Student: Which surface of the target does this binder cover? I have two sequences to start from.
Target, an orphan protein from Vibrionales, possibly one domain of it: MKRRKDIFNAFFKAQDRFQLAAPSGFEPDVIHDYIHWGMVLSSSYEHEAEDENLLLCELFLRQVYFHLLEAIQDPTRTRTFRRVCLDSVHTPLFCLKRYYYQFEHGDVKFLQLQQQLRLIQTFLD
Starting binder, a 63-residue minibinder: MKSLKEQLKEAADQLMKVIEEDDDDDDEDDEDEEFMNKALSPFIRRILQYAESGVEDLYYFFN

In silico complex, binder last:
């Protein structure tokens, strides 16, 4: 049983490493770790917890997703880092799809998020 | 049905409880607690600022 504070600590440490320049060769590790802890933290607010809070579940998934989108577009990042972010962004996007489709009109909210990724991919071409 | 503003305020309150909860049971983790407080507090502040903005959609929260 992992304390909520430990999950937050792991999440924010992973976020800090993601925001910094990842060491060469460790881009997938840094990126996947951030996604992982974002999903763990988000899930801790979604399922049958006494302190369930679906808005927090949503916010943490969105934070990971938009950090990935931002990194993909950031010219100060290496090409390798941006490419791994692009290859990995579907994971949190699938989590957001599953999250939104439980709600009425959630498909509209999800399509907005998907559109933002598609626009970025168009500009990369 | 709660408004987005009310939901954001409740979320911020719940995050404040994470900071305020005294988990003094065993270890030292003062450095971890300080790190977490420094990282979580700005996030809480952003939630509260967004709640006061009157925007009814999270679309702009991270955009």
């Amino acid at each position: 049983m992992k304390r909520r504070k430990d999950i937050f600590n792991a999440f924010f440490k992973a976020q800090d490493r993601f925001q910094l320049a990842a060491p060469s060769g460790f881009e997938p590790d840094v990126i996947h770790d951030y996604i992982h802890w974002g999903m763990v933290l988000s899930s801790s607010y979604e399922h049958e917890a006494e302190d369930e809070n679906l808005l927090l579940c949503e916010l943490f998934l969105r934070q990971v997703y938009f950090h990935l989108l931002e990194a993909i577009q950031d010219p100060t990042r290496t090409r390798t880092f941006r490419r791994v972010c692009l290859d990995s962004v579907h994971t949190p996007l699938f989590c957001l799809k599953r999250y939104y489709y439980q709600f009425e009109h959630g498909d509209v909210k999800f399509l907005q998020l998907q559109q933002q990724l598609r626009l970025i991919q168009t500009f990369l071409d | 049905m709660k408004s987005l503003k009310e939901q954001l305020k409740e979320a911020a309150d719940q995050l404040m409880k994470v900071i305020e909860e005294d988990d003094d049971d065993d270890d030292e983790d003062d450095e971890d607690e300080e790190f977490m407080n420094k990282a979580l507090s700005p996030f809480i502040r952003r939630i509260l600022q967004y709640a006061e903005s009157g925007v009814e959609d999270l679309y702009y929260f991270f955009n």

Tutor: Mostly a greasy groove between target helices. F8 and F12 line one side, and L55, L56, L59, F60 and F66 line the other. Charged and polar residues surround it: R3, R4, K5, K13 and D16 near the first helix, E58, R62 and Q63 along the other, and a loop with D51 and N53. The binder lays two helices over this surface. Its L8, A11, L15 and V18 come from helix 1, and F35, M36, A39, L40, F43 and I47 from helix 2. A loop joins the helices, and a tail containing L58, F61 and F62 reaches the target's L59 and R62. Keep in mind that the structures and the binding results here are all computed; nothing has been measured.

Student: Take the mutant Q14N+F35I+M36W+L58H, with one change in helix 1, two in helix 2 and one in the tail. Would the binder bind better or worse after these changes?

Tutor: Much worse, by the prediction, so the starting design stays the running best. Before the changes, Q14 hydrogen-bonds to target N53 and the backbone of D51, F35 lies on F12 and K13, M36 covers K5 and F8, and L58 sits among L55, E58, L59 and R62. The model finds no reliable placement for the mutant, so its new contacts can't be read. Perhaps swapping greasy L58 for a more polar histidine hurts, but four changes came together and none can be singled out.

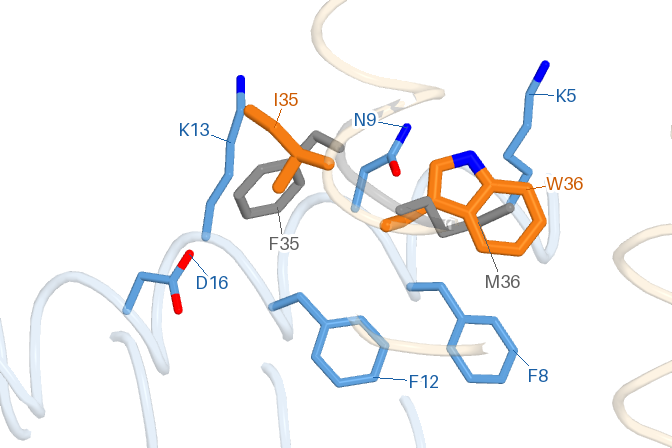
Close-up of M36W and F35I, with the old side chains in gray, the new ones in orange and target residues K5, F8, N9, F12, K13 and D16 in blue. Only one of the repeated predictions is pictured each time, with dashes for its possible hydrogen bonds; only those that persist from model to model count as bonds in the text.

Student: Next is L40F alone, in the middle of helix 2. Will it let the binder engage the target more strongly?

Tutor: No, less strongly, according to the model; the starting design is still the running best. Both L40 and F40 rest on target F8 and F12, so the direct contacts look unchanged. Nearby, binder V18 gains contact with K5 while D32 loses N9. Those small shifts don't really explain the result. One possible reason is that the bulkier ring fits less comfortably between two phenylalanines.

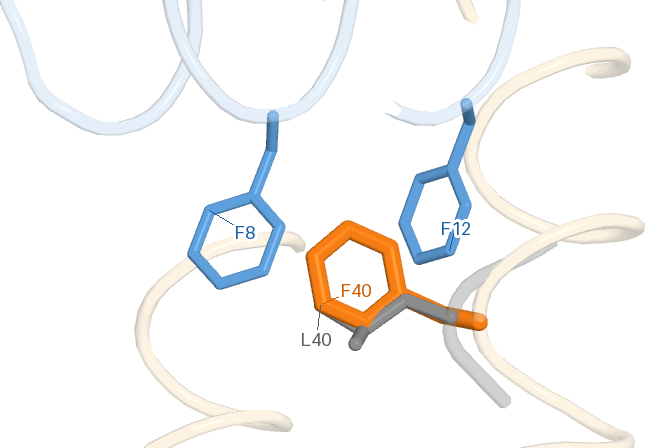
Close-up of L40F beside target residues F8 and F12.

Student: Now Q7R+D32H+D57W+L58Y: one change in helix 1, one at the start of helix 2, two near the tail. Is this mutant a stronger or a weaker candidate for binding the target?

Tutor: Far weaker, it is predicted, and the running best doesn't change. R7 does gain contact with target L55. But D32 had a salt bridge with K13, and H32 keeps only N9, now with a hydrogen bond. W57 finds no lasting contact, and Y58 loses everything L58 had, including a backbone hydrogen bond to R62. The binder's F62 also lets go of R62 and F66. Losing a negative charge opposite K13 plausibly costs something, though the four changes can't be separated.

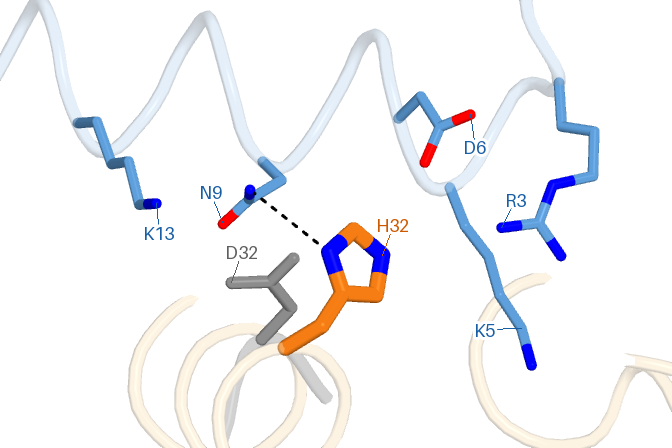
Close-up of D32H near target residues R3, K5, D6, N9 and K13.

Student: What about L58A, a single change in the tail? Would the binder bind better or worse?

Tutor: Worse, the model suggests, so the starting design remains the running best. L58 touches target L55, E58, L59 and R62, and its backbone hydrogen-bonds to R62. A58 keeps none of this. The loss spreads: binder I47 and F61 both leave L59, and F62 leaves Q63, while V18 picks up K5. The likely reason is size, since alanine is too small to fill the space leucine occupied.

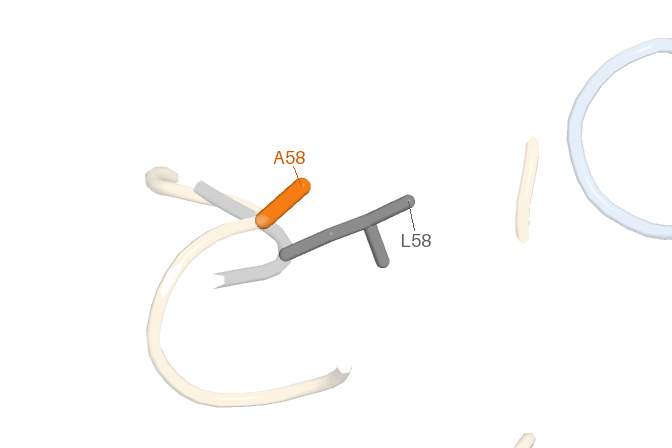
Close-up of L58A, with the old binder laid onto the new pose and no target residue close enough to be drawn.

Student: Then F62N, close to the end of the tail. Will it let the binder engage the target more strongly?

Tutor: Yes, more strongly, by the prediction, and this mutant becomes the running best. F62 spreads over target L59, R62, Q63 and F66. N62 touches less, keeping F66 and adding a hydrogen bond to R62. Elsewhere, binder L15 reaches F60, and F43 now touches L59 and Q63 as well as F60. A small polar side chain probably suits this charged, partly exposed edge better than a large greasy one.

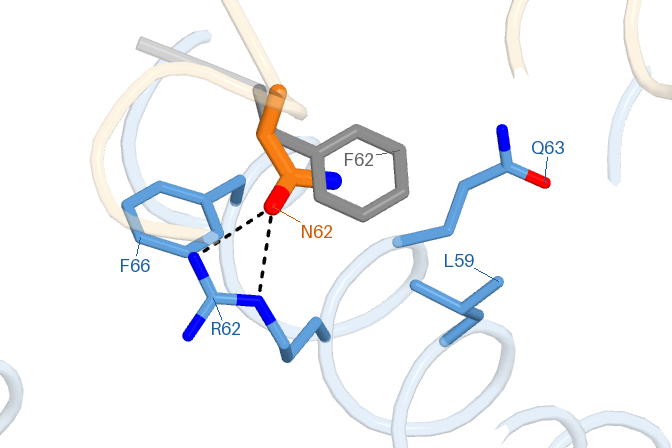
Close-up of F62N with target residues L59, R62, Q63 and F66.

Student: On that background, consider V18L+A39G+L40F+F43L, one change in helix 1 and three in helix 2. Would this mutant be a stronger or a weaker candidate?

Tutor: Weaker, it seems from the modelling, so the F62N design stays the running best. L18 actually gains: it touches target R4, K5 and F8, with a backbone hydrogen bond to K5. F40 keeps F8 and F12. Against that, G39 nearly loses F12, L43 keeps F60 but not L59 or Q63, and the salt bridge from binder D23 to R3 disappears. Trimming greasy bulk at 39 and 43 may outweigh the gain at 18, but the mutant can't show which change matters.

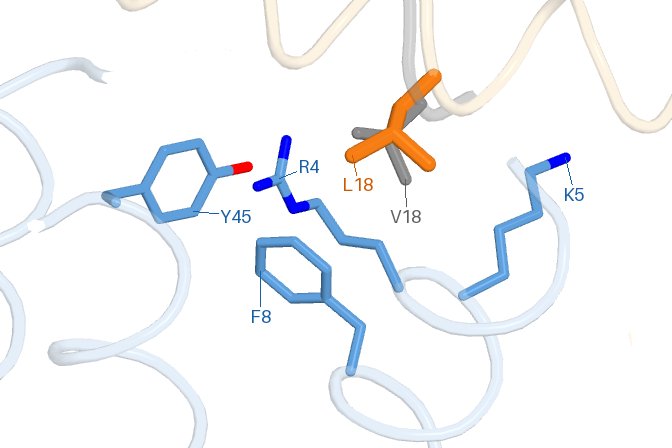
Close-up of V18L with target residues R4, K5, F8 and Y45.

Student: How about Q7F+L8V+D32N+L40V, two neighbours in helix 1 and two positions in helix 2? Would the binder bind better or worse?

Tutor: Much worse, apparently, in the prediction; the running best holds. F7 covers target L55, E58 and L59, but V8 loses the L55 contact that L8 had. N32 gives up the salt bridge with K13, and V40 keeps F12 but not F8. The whole binder shifts, and the links from E21 to K5 and from D23 to R3 break. Shorter side chains at 8 and 40 may leave greasy surface uncovered, though the blame is shared among four changes.

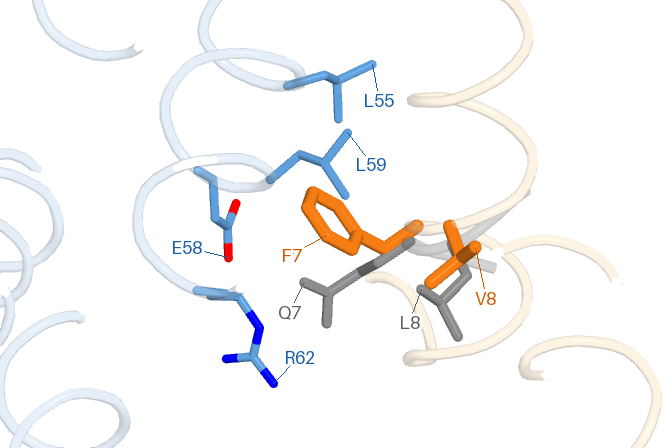
Close-up of Q7F and L8V, with the old binder laid onto the new pose, near target residues L55, E58, L59 and R62.

Student: Next, L4I+E10A+Q14I+D57E, three changes in helix 1 and one before the tail. Will they let the binder engage the target more strongly?

Tutor: No, less strongly, the model predicts, and the running best is unchanged. I4 and A10 make the same faint contacts as before, with target L55 and N53, and E57 loses a faint one with K109. I14 touches more than Q14 did, adding Y45 and L56 to N53. So the contact list doesn't explain the drop. A greasy side chain may simply be a poor match for the polar loop around N53, but this mutant doesn't isolate that change.

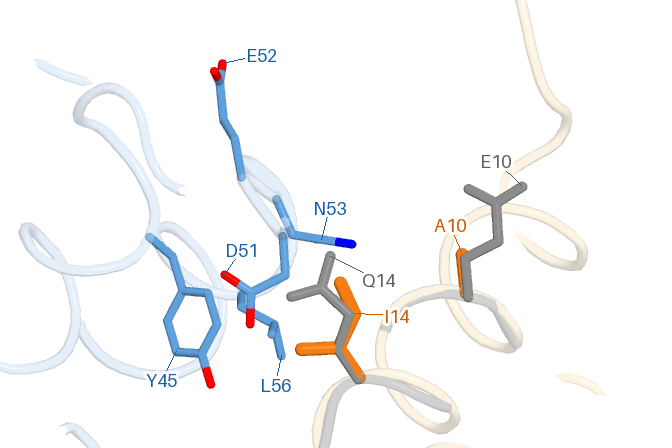
Close-up of Q14I and E10A with target residues Y45, D51, E52, N53 and L56.

Student: And L8M+F43R+Y59D+F61W, with one change in each helix and two in the tail? Stronger or weaker candidate?

Tutor: Far weaker, by the prediction, so the F62N design is still the running best. In that design L8 sits on target L55, F43 on L59, F60 and Q63, and F61 on L59, while Y59 only grazes R62 and Q112. The mutant has no trustworthy placement, so its contacts are unknown. R43 would bring a positive charge to a largely greasy spot, which is a plausible problem but not a proven cause among four changes.

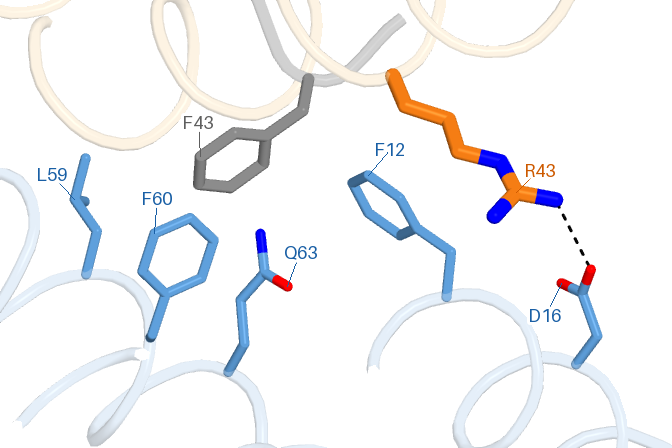
Close-up of F43R with target residues F12, D16, L59, F60 and Q63.

Student: Position 62 again, this time N62Y alone. Would the binder bind better or worse?

Tutor: Worse, in the model's estimate, and N62 stays in the running best. Y62 touches target R62, Q63 and F66 and hydrogen-bonds to the backbone of L59, so it makes more contact than N62. Binder D57 also gains a salt bridge with K109. The one listed loss is F43's contact with L59. The contacts alone don't settle it, but a bulky aromatic ring again looks less suitable here than small, polar asparagine.

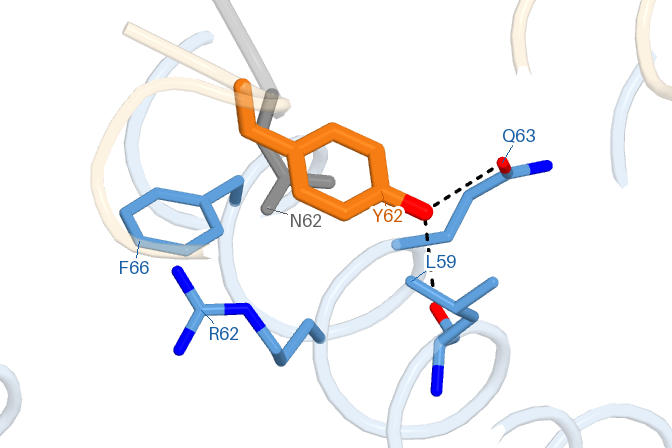
Close-up of N62Y with target residues L59, R62, Q63 and F66.

Student: Now L58Y by itself. Will it let the binder engage the target more strongly?

Tutor: No, much less strongly, as predicted, and the running best keeps L58. Y58 touches target L55 and E58 and hydrogen-bonds to E58. In exchange it gives up L59 and R62, along with the backbone hydrogen bond to R62. Binder N62 gains contact with R62, while F43 loses L59. Tyrosine is probably too large and too polar for a place where leucine sat neatly.

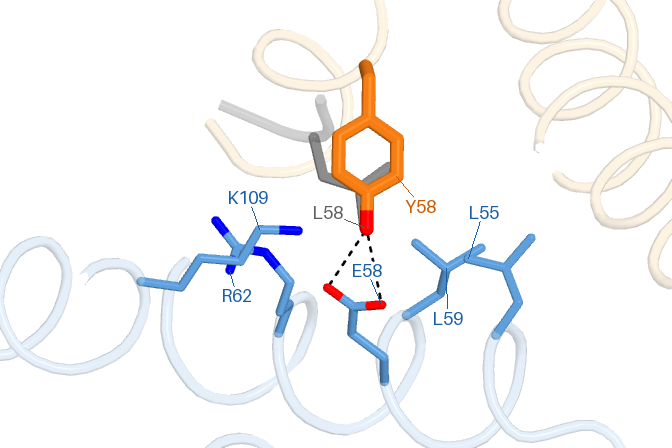
Close-up of L58Y with target residues L55, E58, L59, R62 and K109.

Student: Consider I19L+E21Y+L40I+F43E, covering the end of helix 1, the loop after it and helix 2. Would this mutant be a stronger or a weaker candidate?

Tutor: Far weaker, on the computed evidence; the running best stands. Beforehand, E21 touches target K5 and hydrogen-bonds to it through its backbone, L40 rests on F8 and F12, and F43 covers L59, F60 and Q63. The mutant's placement is too uncertain to read. A negative charge at 43, facing L59 and F60, is a reasonable suspect, but the other three changes came with it.

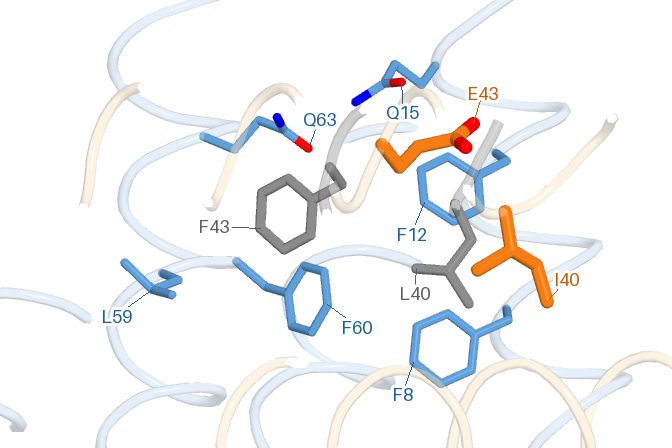
Close-up of F43E and L40I, with the mutant laid onto the earlier design's pose, near target residues F8, F12, Q15, L59, F60 and Q63.

Student: What of a gentler change there, F43Y alone? Would the binder bind better or worse?

Tutor: Worse, apparently, though this too is only a prediction. The running best keeps F43. Y43 still touches target F60 and Q63 but loses L59, and binder N62 gains contact with R62. The two side chains differ by one hydroxyl group, so the likely reason is that this added polarity is unwelcome beside L59 and F60.

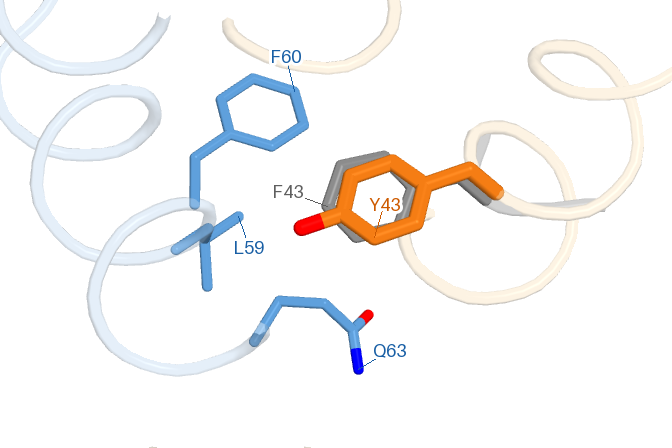
Close-up of F43Y with target residues L59, F60 and Q63.

Student: Then D26S+D27E+E28L+F35Y: three neighbours in the loop between the helices, plus one position in helix 2. Will they let the binder engage the target more strongly?

Tutor: Yes, more strongly, the model predicts, and this mutant becomes the running best. D26 and D27 had no lasting contact. S26 now hydrogen-bonds to target D6, and E27 does so through its backbone, although its negative charge sits near D6's. L28 trades a salt bridge with R3 for contact with K5, D6 and N9. Y35 still lies on F12 and K13, and adds hydrogen bonds to their backbone and to D16. The added hydrogen bonding is a plausible reason, but the four changes share the credit.

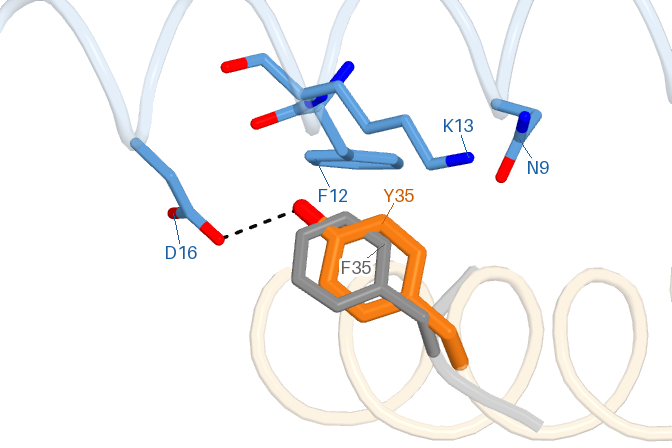
Close-up of F35Y with target residues N9, F12, K13 and D16.

Student: On this new background, E27Q+L58R+Y59D+N62T, one change in the loop and three in the tail. Stronger or weaker candidate?

Tutor: Much weaker, it seems from the prediction, so the running best is kept. Q27 holds its backbone hydrogen bond to target D6. R58 and D59 form salt bridges with E58 and R62, and R58 keeps the backbone hydrogen bond to R62. But R58 no longer touches L59, T62 loses the hydrogen bond to R62, and F43 leaves L59. New charge pairs may not make up for lost greasy contact, though the mutant doesn't say which change costs most.

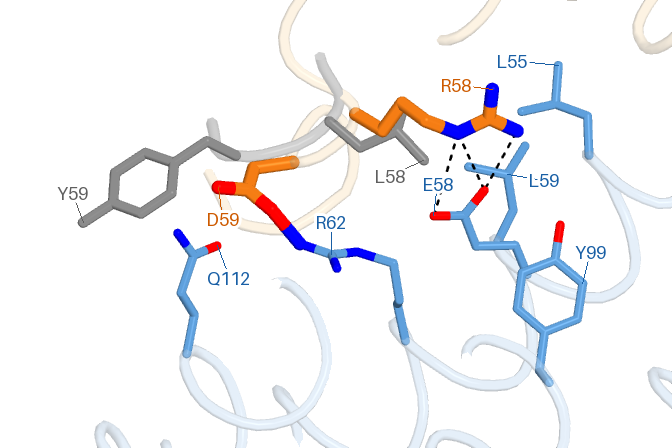
Close-up of L58R and Y59D with target residues L55, E58, L59, R62, Y99 and Q112.

Student: And Q7N+A11G+E27I+F43L, with two changes in helix 1, one in the loop and one in helix 2? Would the binder bind better or worse?

Tutor: Worse, according to the model, and the running best remains. N7 gains contact with target L55, and I27 keeps its backbone hydrogen bond to D6 while touching that residue too. G11 all but loses L56, L43 keeps F60 but not L59 or Q63, and Q14 loses its hydrogen bonds to N53 and the backbone of D51. Less greasy bulk at 11 and 43 is a likely contributor, not an isolated cause.

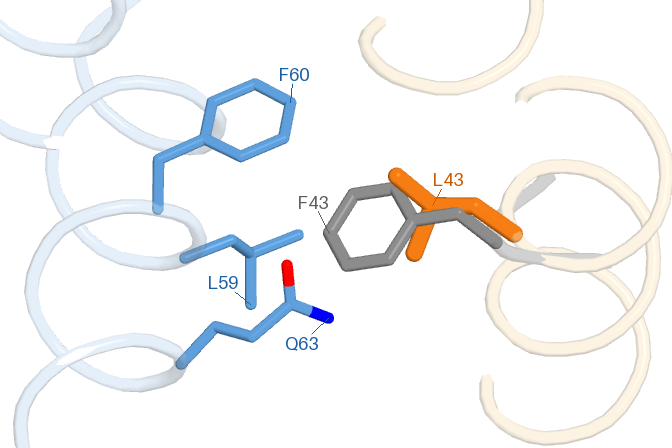
Close-up of F43L with target residues L59, F60 and Q63.

Student: Last of the tail positions I wanted to ask about: Y59D alone. Will it let the binder engage the target more strongly?

Tutor: No, about as strongly, by the prediction, so the running best stays as it is. Y59 only grazes target R62 and Q112, whereas D59 forms a salt bridge with K109. Meanwhile F43 loses L59 and Q63. The gain and the loss may roughly cancel. It also suggests that Y59D alone doesn't account for the large drop in the earlier mutant that paired it with L58R, E27Q and N62T.

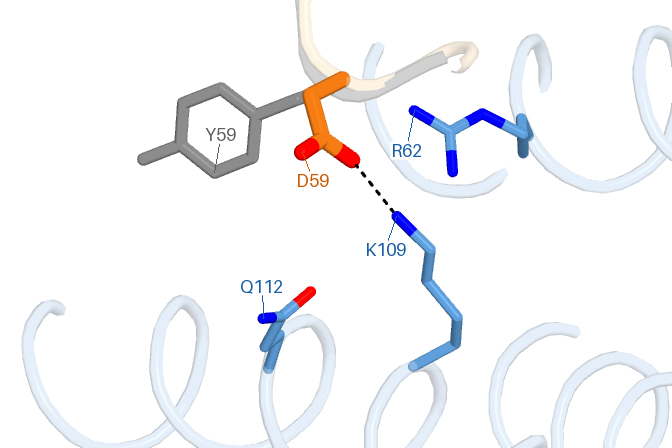
Close-up of Y59D with target residues R62, K109 and Q112.

Student: So which design comes out on top?

Tutor: The one carrying F62N and D26S+D27E+E28L+F35Y. It is predicted to be a far better binder than the starting design, and its modelled interface is a confident one.
Final binder: MKSLKEQLKEAADQLMKVIEEDDDDSELDDEDEEYMNKALSPFIRRILQYAESGVEDLYYFNN

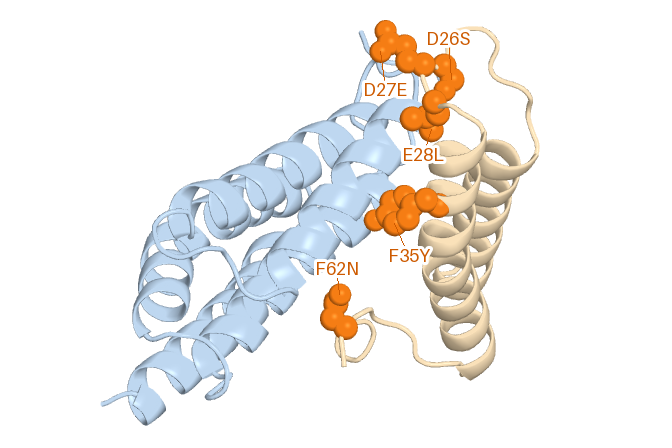
The whole final complex, with the target in pale blue, the binder in pale orange and the side chains that differ from the start as orange spheres.

Student: What does this target want from a binder, then?

Tutor: The predictions favor greasy side chains of the right size over the groove. Leucine at 58 has the clearest support: alanine and tyrosine each do worse alone, and arginine fails in a combination. Phenylalanine at 43 comes next, since tyrosine alone is worse, and leucine, arginine and glutamate appear only in losing combinations. Leucine at 40 beats phenylalanine directly; valine and isoleucine were tried only alongside other changes. L8, A11 and L15 complete the greasy face on helix 1, with less direct evidence.

Around the edge, the predictions favor polar or charged partners. Asparagine at 62 beats both phenylalanine and tyrosine next to target R62. D32 pairs with K13, E33 with K5 and D25 with R3, and both mutants that replace D32 do much worse, though never by that change alone. Q14 suits the loop at D51 and N53, again on shared evidence. Y35 and the loop residues S26, E27 and L28 arrived together, so treat them as a set. Position 59 looks tolerant.

What to avoid is charge or extra polarity against L59 and F60, side chains too small to fill the groove, and bulky rings at 58 or 62. And don't just count contacts: N62Y makes more of them and is still predicted to bind worse.